# Side-chain swaps in a minibinder against a YtzH-like protein

The target was a YtzH-like protein from Sporolactobacillaceae: MSLTANDRLNLIKDILRTHHLDGAASSSEYQQLYRTAQTLINDSNEQVTNANETLQAISDYSAKGMSLSGYDDHITENKDNLNSWLQTLNHNHPSKGWFAQRL

The starting design was a 94-residue minibinder: SSKRKVIRIYDEGGPDGYRSLTEDEARRLIASPDVPEDAKEVLREAIRDPDGFYYRVDPDGTIHELNPEKDTARELKPSDPAYKAVRAAIELLR

Co-folded model of the target and the binder:
């Protein structure tokens, strides 16, 4: 069975929350974030079409992150973006889980 | 760091919601005599390499192991060590 669009969105949101709230990232998180965002963009899935500009921005953020050896400055420079992307994804694709409802 | 997430659990409809398990919480489960040894091995591997431990809990309690790289969602059986690990994690986080 394949991942659903909601599975992919939850993965993206969880990684973004980790970067935004905890200020911590890993190379594998950037790789996962990039691939998952690209898959949603390329899938032509109508459930996520309204978020394509945000998904592209997340993809660009992730591609840059994958090229770095340290992530603190990249997270700091994108702190407002991380929050804005999470707000957009939550508005368009709300979740009811405990983790999904926290800042 | 003891707060880094080692297992990610996505709750599609739980009454209280579930959240990702931290390294500290995983170590607490490993120390518990109530957790089966094969489940503890999943927790140890998640601490060692946390980047592949993604699970969805469905409203009916079914657990799927998610692999974004392979684009797979595999239903776990109660006998699977990962099922036991996720159930133990859910109980701790409740």
């Amino acid at each position: 069975m394949s991942l659903t669009a909601n599975d992919r969105l939850n993965l993206i949101k969880d990684i973004l929350r980790t970067h935004h709230l905890d200020g911590a990232a890993s190379s594998s998180e950037y790789q996962q974030l990039y691939r998952t965002a690209q898959t949603l963009i390329n899938d032509s899935n109508e459930q996520v079409t309204n978020a394509n500009e945000t998904l592209q921005a997340i993809s660009d953020y992730s591609a840059k992150g994958m090229s770095l050896s340290g992530y603190d400055d990249h997270i700091t420079e994108n702190k407002d973006n991380l929050n804005s992307w999470l707000q957009t994804l939550n508005h368009n694709h709300p979740s009811k889980g405990w983790f999904a409802q926290r800042l | 760091s003891s707060k880094r997430k080692v297992i990610r659990i996505y709750d599609e409809g739980g009454p209280d919601g579930y959240r990702s398990l931290t390294e500290d919480e995983a170590r607490r489960l490993i120390a518990s005599p109530d957790v089966p040894e094969d489940a503890k091995e999943v927790l140890r591997e998640a601490i060692r390499d946390p980047d592949g431990f993604y699970y969805r809990v469905d409203p009916d309690g079914t657990i799927h192991e998610l692999n974004p790289e392979k684009d797979t969602a595999r239903e776990l059986k109660p006998s699977d060590p990962a099922y036991k690990a996720v159930r133990a994690a859910i109980e701790l986080l409740r």

The binder's strands lay against the target's N-terminus and a helix bearing acidic Asp7 and Asp14, polar Asn10 and hydrophobic Leu11. Target Ser28, Glu29 and Gln32 extended the site. All structures were computed, and every outcome came from a prediction of interface quality, not a measurement. Each step altered the best design so far, called the parent.

Step 1. R8K and A73S came together. Binder Arg8 had formed salt bridges with target Asp14 and Glu29, and Ala73 a backbone hydrogen bond with target Met1. The pair was expected to leave binding about as it was. The pose shifted, but Lys8 kept the Asp14 bridge and Ser73 the backbone bond, which perhaps sufficed. Neither swap was kept.

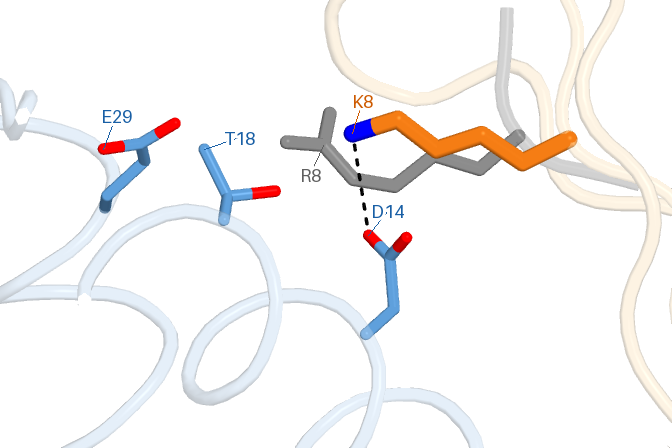
R8K, with the old side chain gray, the new one orange, and target Asp14, Thr18 and Glu29 blue. Only one of the repeated predictions is pictured each time, with dashes for its possible hydrogen bonds; some don't hold up in repeat predictions, and the text doesn't count them.

Step 2. D51E lengthened a loop residue hydrogen-bonded to target Ser28. On this prediction, binding would be little different, so the parent stayed. Glu51 only grazed Ser28, though new backbone bonds from another binder loop to target Lys96 and Gly97 may have compensated.

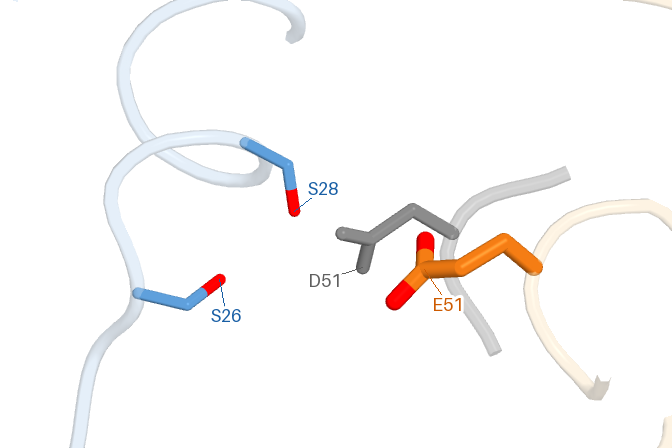
D51E beside target Ser26 and Ser28.

Step 3. R8F replaced the arginine bridging target Asp14 and Glu29. Carrying it, the binder was predicted to bind worse than the parent. The ring rested against Asp14 but formed no salt bridge. Since lysine had been tolerated, positive charge probably mattered here.

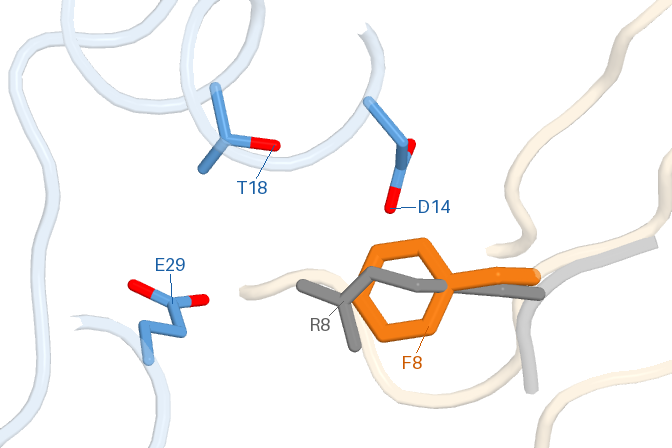
R8F with target Asp14, Thr18 and Glu29.

Step 4. L66N changed a third-strand leucine lying against target Leu3 and Asp7. The swap was expected to weaken binding. Asn66 retained only Leu3, the binder moved, and its Tyr10 lost packing against target Leu11 and Asp14. Leucine's nonpolar bulk apparently helped seat the sheet.

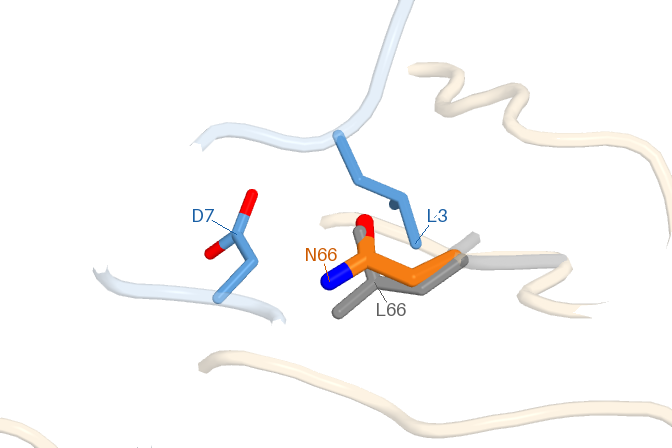
L66N near target Leu3 and Asp7.

Step 5. Y18I replaced a loop tyrosine that only brushed target Trp98 and Phe99. On this prediction, the swap would make binding stronger, and the variant became the parent. Ile18 nestled against target Asn10, Lys13 and Asp14, suggesting that a compact, branched side chain fitted this helix surface.

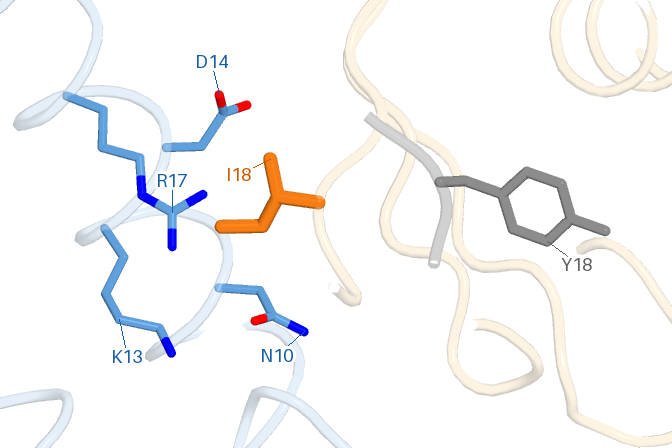
Y18I with target Asn10, Lys13, Asp14 and Arg17, the old binder overlaid on the new pose.

Step 6. G17I and Y54F were paired. Loop residue Gly17 had no consistent target contact, while second-strand Tyr54 touched target Leu11. Carrying both, the binder was predicted to bind better than the parent and replaced it. Ile17 reached target Ser95, and Phe54 met both Leu11 and Gln32 of the target. The added packing probably helped, but neither swap was tested alone.

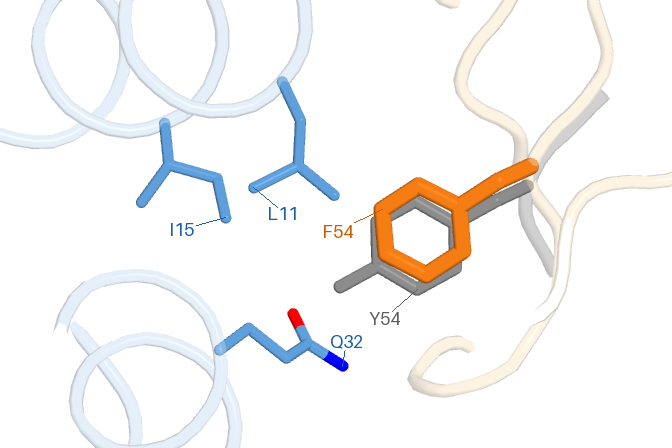
Y54F among target Leu11, Ile15 and Gln32.

Step 7. I17L moved the branch point of the side chain touching target Ser95. It was expected to weaken binding. Leu17 held no lasting target contact, suggesting that shape mattered beyond hydrophobicity.

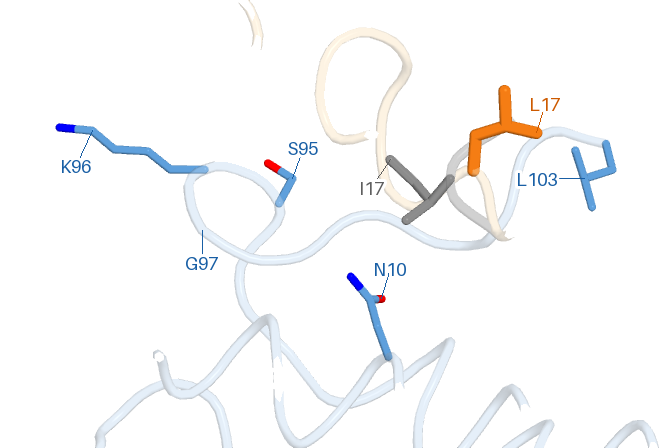
I17L near target Ser95, Lys96 and Gly97.

Step 8. D16L and I18R altered the same loop, where Asp16 grazed target Ala100 and Ile18 lay against target Lys13 and Asp14. On this prediction, the pair would make binding far weaker. The pose changed, Leu16 found no stable partner, and Arg18 scarcely reached target Arg17. Lost packing or repulsion between positive charges could have contributed, though the swaps' effects could not be separated.

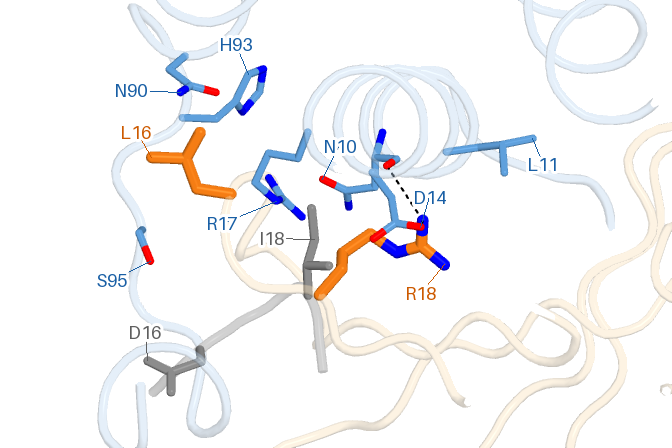
D16L and I18R with target Asn10, Asp14, Arg17 and Ser95.

Step 9. D51F replaced the aspartate hydrogen-bonded to target Ser28 and, through its backbone, Gln32. Carrying it, the binder was modelled as binding worse than the parent. Phe51 touched target Ser26 and Ser28 but lost both bonds. Given the earlier tolerance of glutamate, this spot seemed to prefer a polar or acidic residue.

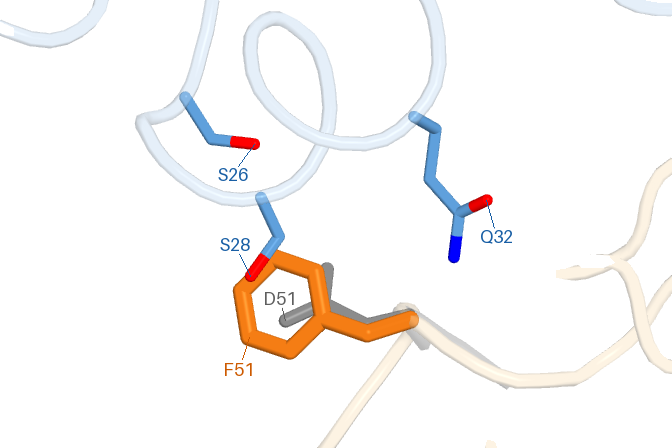
D51F beside target Ser26, Ser28 and Gln32.

Step 10. E12F removed a loop's negative charge close to target Asp7. It was expected to weaken binding. Phe12 leaned on target Asn6. Relieving like-charge repulsion would ordinarily help, so the contacts did not explain this result.

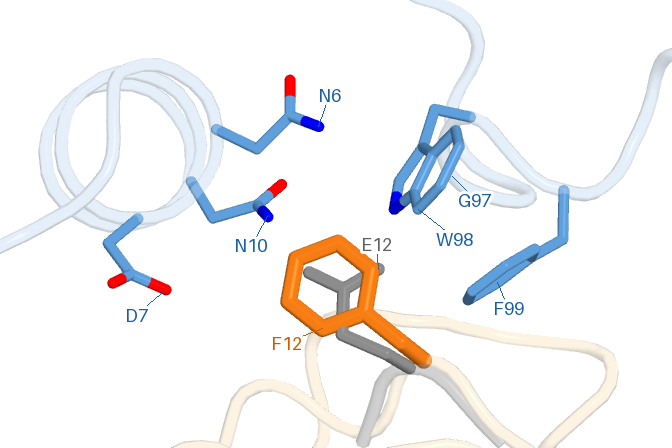
E12F near target Asn6, Asp7 and Asn10.

Step 11. R56L replaced the second-strand arginine salt-bridged to target Asp7. On this prediction, the swap would make binding far weaker. The binder could not be placed reliably, leaving its new contacts unknown. The charge pair had plausibly been an anchor.

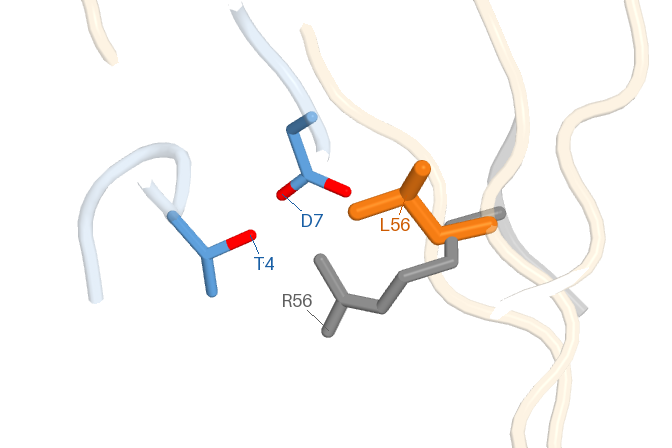
R56L overlaid on the parent's pose, with target Thr4 and Asp7.

Step 12. S20T added a methyl group to a loop serine hydrogen-bonded to target Asp14. Carrying it, the binder was predicted to bind much like the parent, which was retained. Thr20 preserved the bond, presumably because it too offered a hydroxyl.

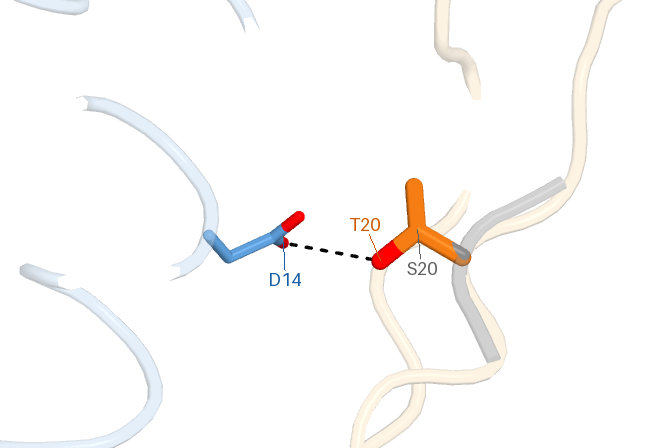
S20T beside target Asp14.

Step 13. Y10D replaced a first-strand tyrosine that covered target Asn10, Leu11 and Asp14 and hydrogen-bonded to the last. The swap was expected to weaken binding greatly. Asp10 held only Asn10 and brought negative charge near target Asp7. Lost coverage, perhaps compounded by repulsion, was the likely cause.

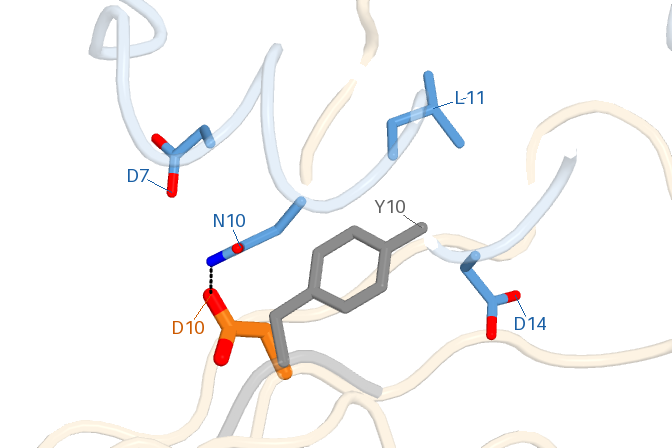
Y10D with target Asp7, Asn10, Leu11 and Asp14.

Step 14. E12D shortened the acidic side chain near target Asp7. On this prediction, binding would be weaker. Asp12 hydrogen-bonded to target Asn6, while binder Asp51 lost packing against target Ser28. Why glutamate outperformed both replacements remained unclear.

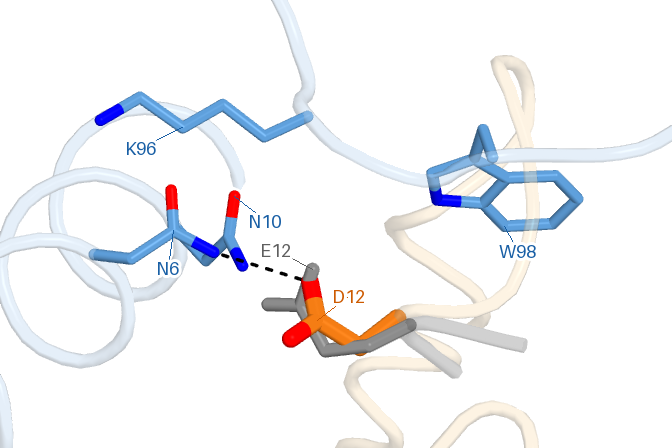
E12D near target Asn6, Asn10, Lys96 and Trp98.

Step 15. K3R changed a loop lysine that hardly reached target Asp22. Carrying it, the binder was predicted to bind about like the parent, and the swap was not kept. Arg3 gained a salt bridge with Asp22, perhaps too exposed to water to add much.

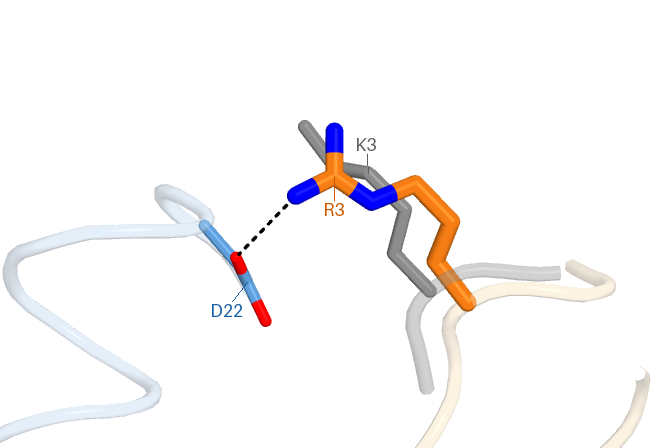
K3R beside target Asp22.

Step 16. Y10L put leucine in place of the ring spanning target Asn10, Leu11 and Asp14. It was expected to weaken binding severely. In a shifted pose, Leu10 touched only Asn10, and the Asp14 hydrogen bond was gone. Aspartate had lost the same contacts, suggesting that tyrosine's reach, its hydroxyl or both mattered.

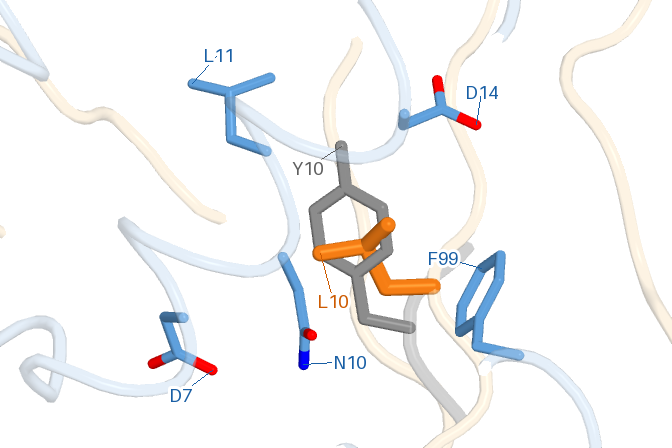
Y10L with target Asn10, Leu11 and Asp14.

The best design came from step 6, carried G17I, Y18I and Y54F, and was predicted to bind far better than the start, with a confidently modelled interface: SSKRKVIRIYDEGGPDIIRSLTEDEARRLIASPDVPEDAKEVLREAIRDPDGFFYRVDPDGTIHELNPEKDTARELKPSDPAYKAVRAAIELLR

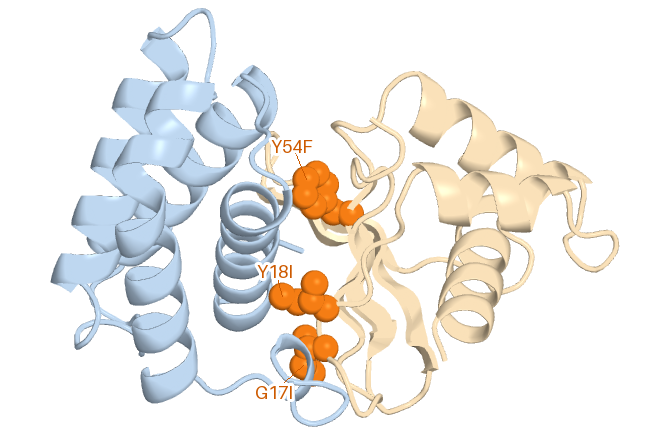
The whole final complex, with the target pale blue, the binder pale orange, and side chains differing from the start as orange spheres.

The predictions favored a binder that matched the target helix's acidic residues and covered the surface between them. Binder Arg56, paired with target Asp7, and binder Tyr10, spread over target Asn10, Leu11 and Asp14, were the costliest to replace singly. Binder position 8 suited a positive charge, 66 a nonpolar leucine, 51 an acidic residue and 12 glutamate, while 20 accepted either serine or threonine. The predicted gains came with hydrophobic packing: Ile18 against the helix, then Ile17 and Phe54 together, the first on target Ser95 and the second on target Leu11 and Gln32.

The predictions argued against neutralizing binder Arg8 or Arg56, shrinking Tyr10, or placing phenylalanine at 12 or 51, asparagine at 66 or leucine at 17. They also strongly disfavored combining Leu16 with Arg18.